# Designing a minibinder for the outer membrane lipoprotein Blc

Target, Blc: MLRRLLPLLFLACVGCASTQDSTVATVPQVDLDRYTGKWYEIASYPMYFQRKCLGDTTAQYTAREDGRIDVLNRCRTAKGFDEADGIATVVPDSGNARLRVSFFWPFKGDYWIIGLDPLYRWAVVGSPDRKYLWILARSPEMSAMRLEEALAAARAQGYDLKELRYTEQNGKTSAPGAAKR

Starting binder: DPEELYEDFKELYEELGSLEEALEELKERYGDEYDFSDPPDDFDFDDDDDIDEFFENFKKFVSSYFLFFAFLRR

The predicted pose of the binder on its target:
């Protein structure tokens, strides 16, 4: 009888719930040649290493011949612009979606691409422990529609969007509802 | 707190008298929390100028205002 099929459906659903709350998933594949270049920070979690950044935060990624990526980060502070130079390496077999970035050679940090626009116009980058989150765009402003796509990608991976702070770029922010102003 | 880590590492270096030994101790204490990189090819643990530059860069790193992933403290 049809009533005896319910136990099987219950068992099939148990395995689907475990990956979204405990483990961050990255995008399946990234073309690093398309991913390089300049990115503007649109939003990020508050973090120690950006505590003096007032805005105009950018990252420049440049491919090296050895397969690593040069990283140049900039932000505006009360005393002018600061810069940091780093090196990113690709984690093997990650579809180029997991990188390790170092700005000071004894330490590396995880750089996981968890959302990526099909045309590479925006990216969502997070850490596997969900302590860090960035929304990046190719332009200093992000449309409401594209911003919502990026936020949905972060939400789908379990990141708390209430913690996001929206970065001032050229005196403007791209926060939800900012377009009305 | 990265600034606290910097100060703790300075104390460790002063106790051990060797940057290489201090880094090995750091890796032992935090090896489950962080990934560590090898030194650059041109870094010399016996060169006082390289050691001074290392600590200047460490201090700059913990004071940094830049977009990047930071190591985690446990």
């Amino acid at each position: 009888m049809l009533r005896r099929l319910l136990p099987l459906l219950f068992l099939a659903c148990v395995g689907c719930a475990s990956t979204q709350d405990s483990t961050v998933a990255t995008v399946p594949q990234v073309d690093l040649d398309r991913y390089t270049g300049k990115w503007y920070e649109i939003a990020s979690y508050p973090m120690y290493f950006q505590r003096k950044c007032l805005g105009d935060t950018t990252a420049q990624y440049t491919a090296r011949e050895d397969g690593r990526i040069d990283v140049l980060n900039r932000c505006r502070t009360a005393k002018g612009f600061d810069e940091a130079d780093g090196i990113a390496t690709v984690v093997p077999d990650s579809g180029n979606a997991r990188l390790r970035v170092s700005f000071f050679w004894p330490f590396k940090g995880d750089y996981w691409i968890i959302g990526l626009d099909p045309l590479y116009r925006w990216a969502v980058v997070g850490s596997p422990d969900r302590k860090y989150l960035w929304i990046l765009a190719r332009s200093p402003e992000m449309s409401a529609m594209r911003l919502e796509e990026a936020l949905a990608a972060a939400r789908a991976q379990g990141y708390d969007l209430k913690e996001l702070r929206y970065t001032e770029q050229n005196g403007k922010t791209s926060a939800p509802g900012a377009a009305k102003r | 707190d990265p600034e606290e880590l910097y100060e703790d590492f300075k104390e460790l270096y002063e106790e051990l008298g060797s940057l290489e030994e201090a880094l090995e101790e750091l890796k032992e204490r935090y090896g489950d929390e962080y990934d560590f990189s090898d030194p650059p090819d041109d870094f010399d643990f016996d060169d006082d100028d390289d050691i001074d530059e290392f600590f200047e860069n460490f201090k700059k790193f913990v004071s940094s205002y830049f977009l990047f992933f930071a190591f985690l403290r446990r």

Every structure and effect on binding here is a computed prediction, plausible but not measured.

## Phe54Ile

Binder Phe54, in helix 3, rests against target Phe104, Trp105 and Pro106. Does isoleucine improve binding? No, predicted binding falls sharply, and the starting design remains the reference until a variant beats it. No reliable pose emerges, suggesting that this hydrophobic patch needs the broad aromatic ring.

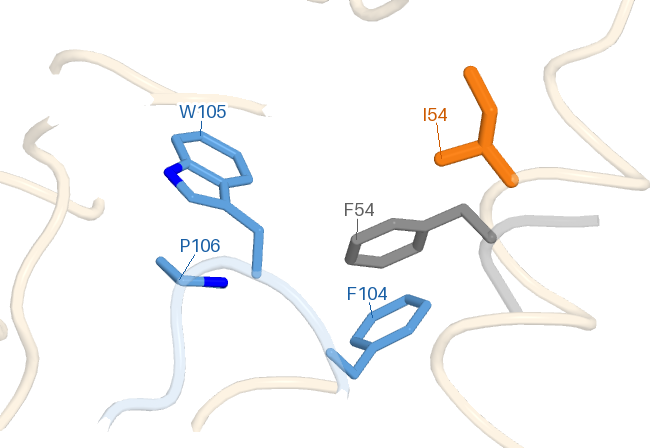
Phe54Ile beside target Phe104, Trp105 and Pro106, with the old side chain gray, the new one orange and target residues blue. Dashes in these pictures mark polar contacts in a single prediction; the text counts only contacts that most of the models share.

## Ser64Thr

Binder loop residue Ser64 only grazes target Phe49 and Arg51. Would threonine hurt binding? No, it is predicted to be essentially neutral. Thr64 has no lasting contact. Binder Phe66 loses a backbone hydrogen bond to target Phe49 while binder Phe36 gains one to Lys108, perhaps an even trade.

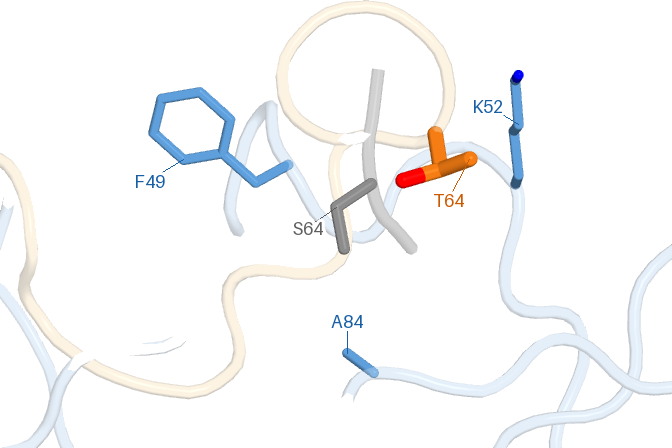
Ser64Thr with target Phe49, Lys52 and Ala84.

## Phe71Lys

Phe71, in the binder's tail, lies against target Phe49 and Phe107. Is it fair to call the lysine variant a better binder? No, it is predicted to be about equal. Lys71 merely brushes target Asp129 and Tyr132, so the ring appears dispensable in this reference.

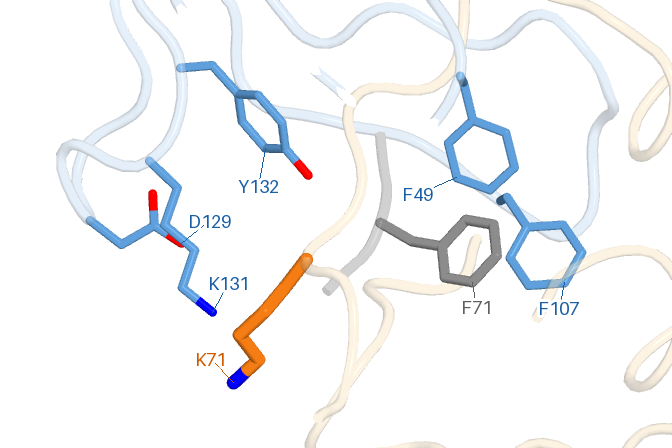
Phe71Lys with target Phe49, Phe107, Asp129 and Tyr132.

## Lys60Pro

Binder Lys60, in helix 3, has no persistent target contact. What does proline do to affinity? It greatly reduces predicted affinity. The variant finds no dependable pose, probably because proline, lacking a backbone NH, disrupts the helix that presents binder Phe54, Phe58 and Phe61.

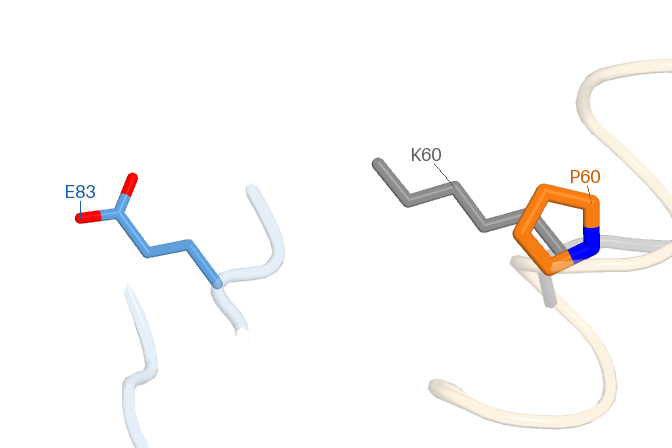
Lys60Pro with target Glu83.

## Phe66His

Binder loop residue Phe66 touches target Asn73, Arg74, Asp82, Glu83 and Ala84, and shares a backbone hydrogen bond with Phe49. Which way does binding move with histidine? Upward in the prediction, and this variant becomes the reference. The pose shifts: His66 meets target Gln50 and Lys52, while binder Tyr65 leaves that lysine. A smaller, polar ring may suit these polar neighbors better.

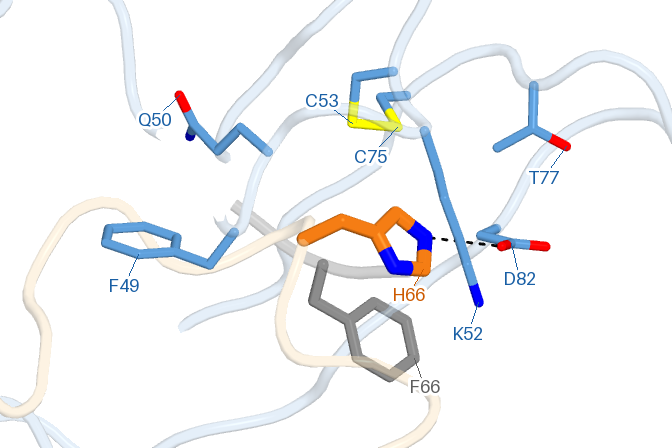
Phe66His with target Phe49, Gln50, Lys52 and Asp82.

## Ser63Glu

Binder Ser63, in helix 3, lightly touches target Lys52. Does glutamate strengthen binding? No, modelled binding weakens. Glu63 makes no steady contact, despite its complementary charge. The pose shifts and binder Asp35 loses its backbone hydrogen bond with target Lys108, which may contribute.

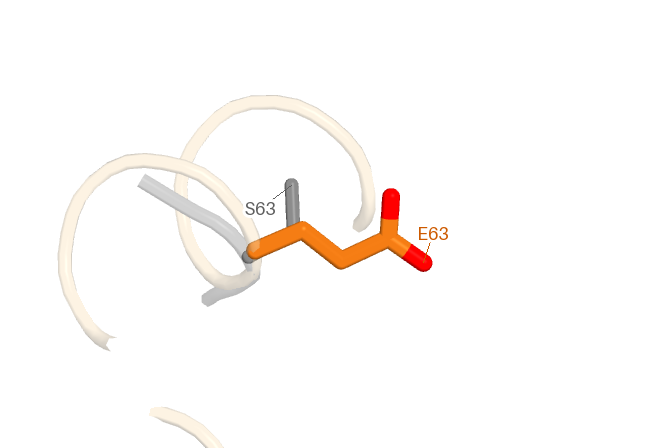
Ser63Glu in close-up.

## Leu67Pro

Binder loop residue Leu67 contacts target Cys75, Asp82, Glu83 and Ala84, with a backbone hydrogen bond to Asn73. Would proline harm binding? No, it is predicted to help, and the change is carried forward.

In a shifted pose, Pro67 keeps the hydrogen bond and nestles against target Gln50, Thr57 and Asn73. Binder Pro2 and Phe61 also gain contact with target Phe49. Proline's restricted backbone may hold the loop in a shape that fits.

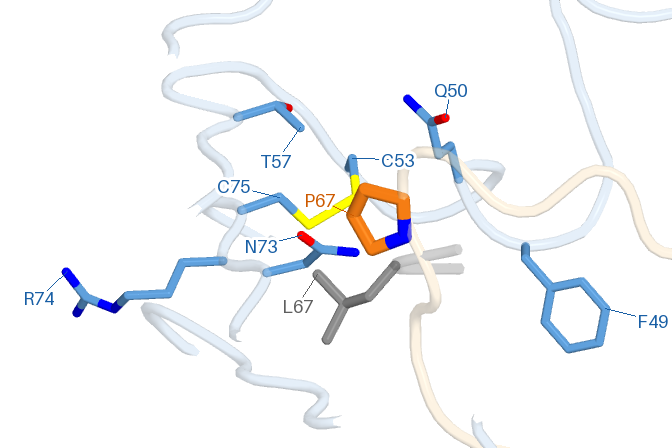
Leu67Pro with target Gln50, Thr57, Asn73 and Cys75.

## Val62Thr

Binder Val62, in helix 3, makes a backbone hydrogen bond to target Tyr48. Can the threonine variant claim to be the better binder? No, it is predicted to be far worse. No convincing pose forms. The backbone contact does not explain this, though replacing a methyl with a hydroxyl might disturb nonpolar packing.

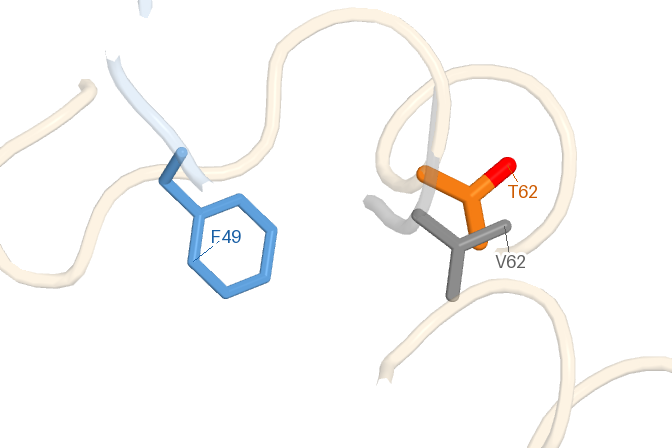
Val62Thr with target Phe49.

## Arg73Tyr

Arg73, in the binder's tail, just reaches target Asp129. How does tyrosine affect affinity? It lowers the expected affinity. Tyr73 only skims target Asp129 and Lys131. Losing a loose attraction to the aspartate could matter, but such faint contacts are thin evidence.

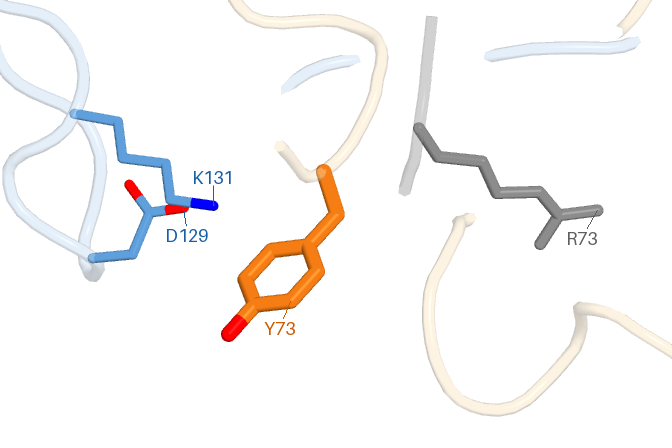
Arg73Tyr with target Asp129 and Lys131.

## His66Pro

In the current reference, binder His66 touches target Phe49 and Phe103 and hydrogen bonds with Phe49, backbone to backbone. Where does proline take binding? Steeply downward, in the prediction. No trustworthy pose remains. Proline probably cannot support the backbone pairing here, even though it suits the next position.

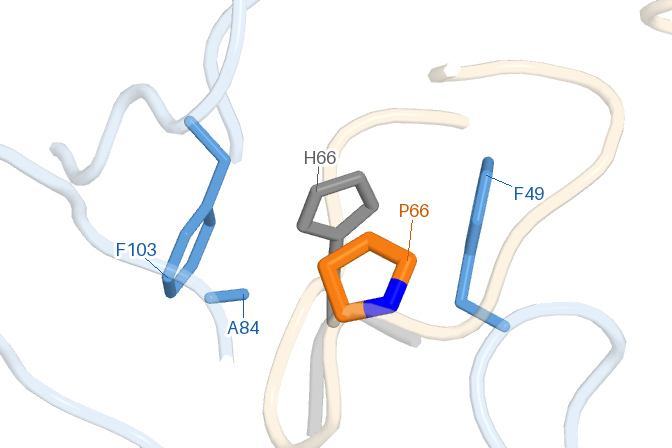
His66Pro with target Phe49, Ala84 and Phe103.

## Val62Glu

Binder Val62 meets target Tyr48 through a backbone hydrogen bond. Does glutamate make binding stronger? No, computed binding is much weaker. The binder adopts a different pose, with no stable target contact for Glu62. Together with the threonine result, this suggests that the position needs a nonpolar side chain.

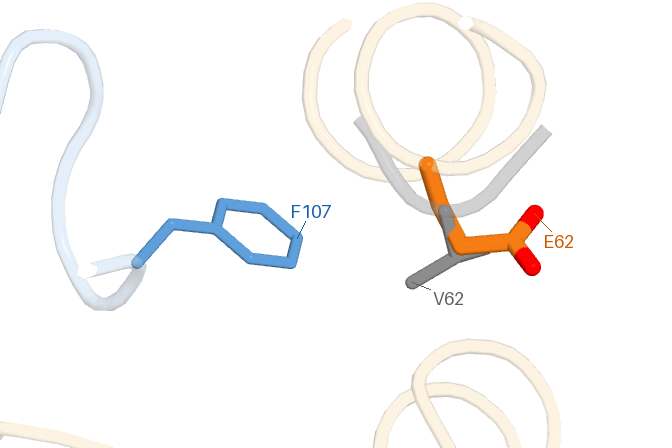
Val62Glu with target Phe107.

## Phe68Asn

Binder loop residue Phe68 sits among target strand residues Glu41, Thr57, Thr58, Ala59, Asn73, Trp134 and Leu136, with a backbone hydrogen bond to Gln50. Would asparagine hurt? Yes, predicted binding suffers badly. The binder sits differently, and Asn68 only grazes target Phe49. A small amide presumably cannot fill the space that anchors the ring.

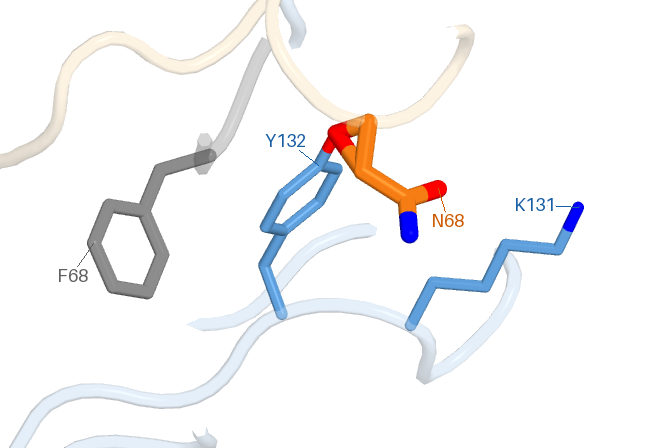
Phe68Asn with target Lys131 and Tyr132.

## His66Ala

Binder His66 leans on target Phe49 and Phe103 and pairs with the Phe49 backbone. Should the alanine variant count as a better binder? No, it is modelled as worse. Ala66 holds no steady contact, the pose shifts, and binder Pro2 leaves target Tyr48 and Phe49. A methyl group seems too small to keep the loop seated.

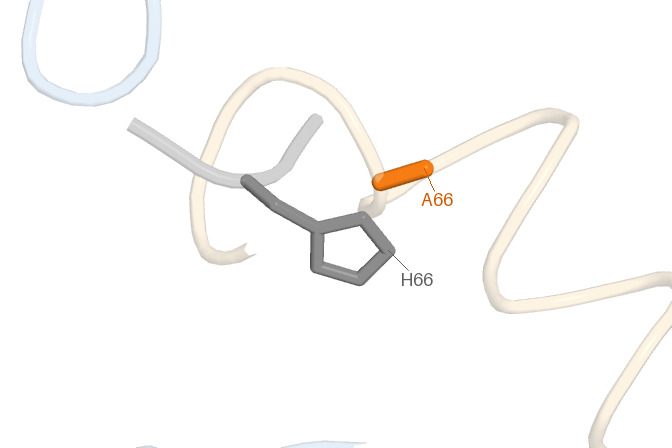
His66Ala in close-up.

## Glu3Trp

Binder Glu3, in helix 1, has marginal contact with target Tyr48 and Arg51. What happens to affinity with tryptophan? Predicted affinity drops. Trp3 finds no lasting partner, and binder Ser37 loses its hydrogen bond to the target Trp105 backbone. The change may sacrifice attraction to Arg51 without gaining packing for the new ring.

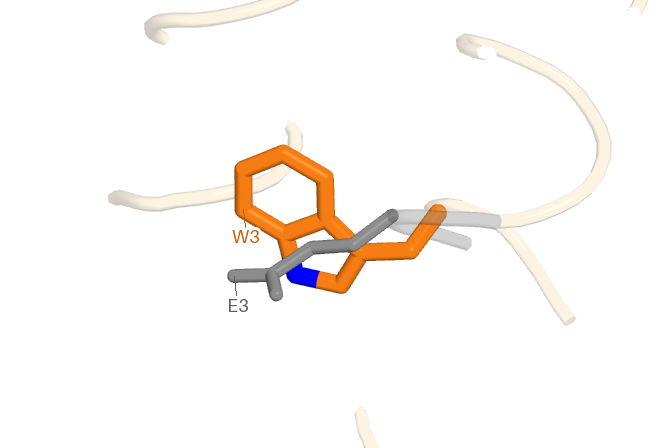
Glu3Trp in close-up.

## Tyr65Val

Binder loop residue Tyr65 now contacts target Lys52, Cys53, Cys75, Thr77 and Asp82. In which direction does valine move binding? Predicted binding rises, making this variant the reference.

Val65 retains contact with target Cys53, Cys75 and Asp82. Binder Ser63 gains a backbone hydrogen bond to target Lys52, while binder Leu23 and Phe45 reach target Pro106 and Trp105, respectively. The compact side chain may let the binder settle closer.

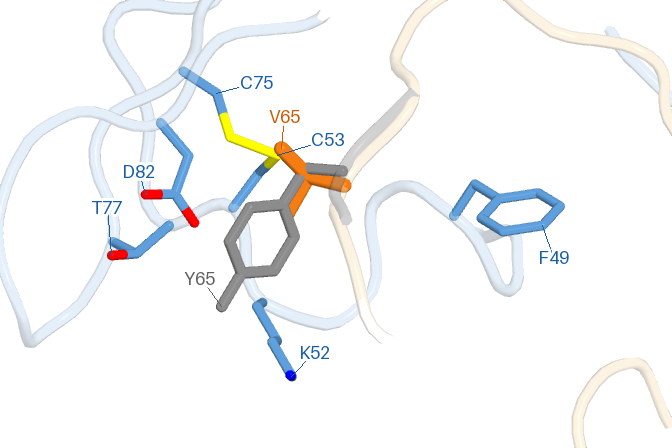
Tyr65Val with target Lys52, Cys53, Cys75 and Asp82.

## Asp35Gln

Binder loop residue Asp35 rests against target Lys108 and pairs with its backbone, but lies near the negative charge of target Asp110. Would glutamine weaken binding? No, it is expected to help, and the change is kept. Gln35 preserves the Lys108 contacts and hydrogen bonds to Asp110, apparently replacing repulsion with attraction.

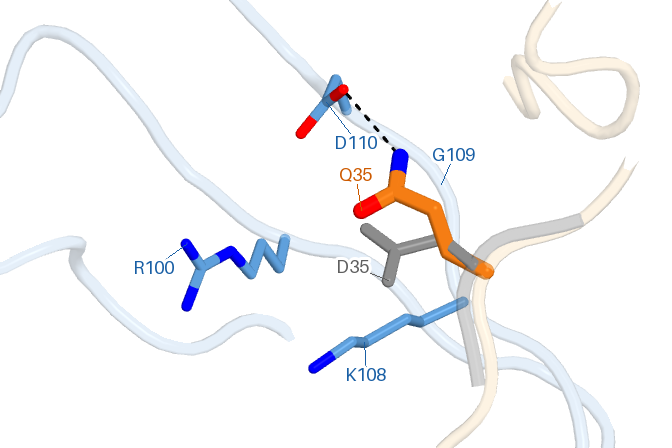
Asp35Gln with target Arg100, Lys108 and Asp110.

## Pro67Gly

Binder Pro67 fits against target Gln50, Thr57 and Asn73, with a backbone hydrogen bond to Asn73. Is the glycine variant the better binder? No, its predicted binding is far worse. Gly67 makes only glancing contacts, binder His66 loses target Phe103, and binder Phe68 loses both target Thr57 and its hydrogen bond to Gln50. With less bulk and more freedom than proline or leucine, glycine probably loosens the loop.

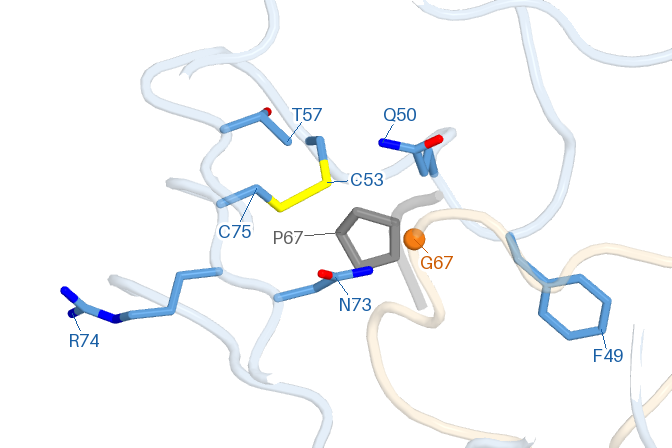
Pro67Gly with target Gln50, Thr57 and Asn73.

## Asp35Gln/Tyr65Val/Phe66His/Leu67Pro

The best design overall combines these changes. It has a confidently modelled interface and is predicted to bind far better than the start.

Final binder: DPEELYEDFKELYEELGSLEEALEELKERYGDEYQFSDPPDDFDFDDDDDIDEFFENFKKFVSSVHPFFAFLRR

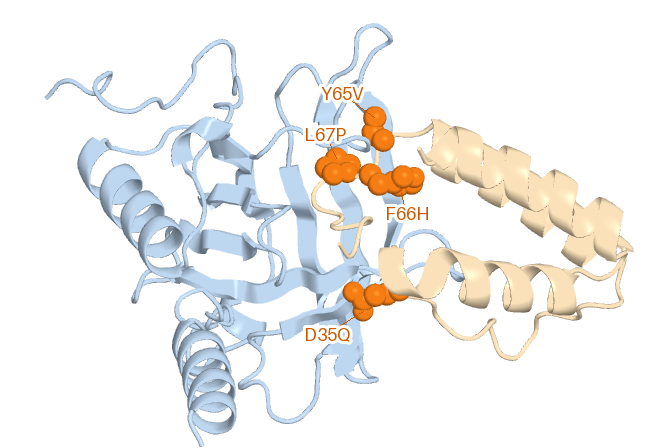
The final complex, with the target pale blue, the binder pale orange and the changed side chains as orange spheres.

## What Blc wants from a binder

The predictions favor aromatic anchors in two places. Binder Phe54, alongside Phe58 and Phe61, meets the hydrophobic target loop from Phe104 to Phe107, while binder Phe68 lodges against the target's strands near Trp134 and Leu136.

Leading into that second anchor, they favor nonpolar valine at binder position 62, compact valine at 65, histidine at 66 and rigid proline at 67. At binder position 35, they prefer a neutral hydrogen bond donor facing target Asp110.

They argue against replacing the binder's rings at 54 and 68 with smaller groups, and against polar residues at 62, glutamate at 63, proline at 60 or 66, alanine at 66 and glycine at 67. At the edges, they favor keeping binder Glu3 and Arg73, each near an opposite target charge, over introducing large aromatic side chains.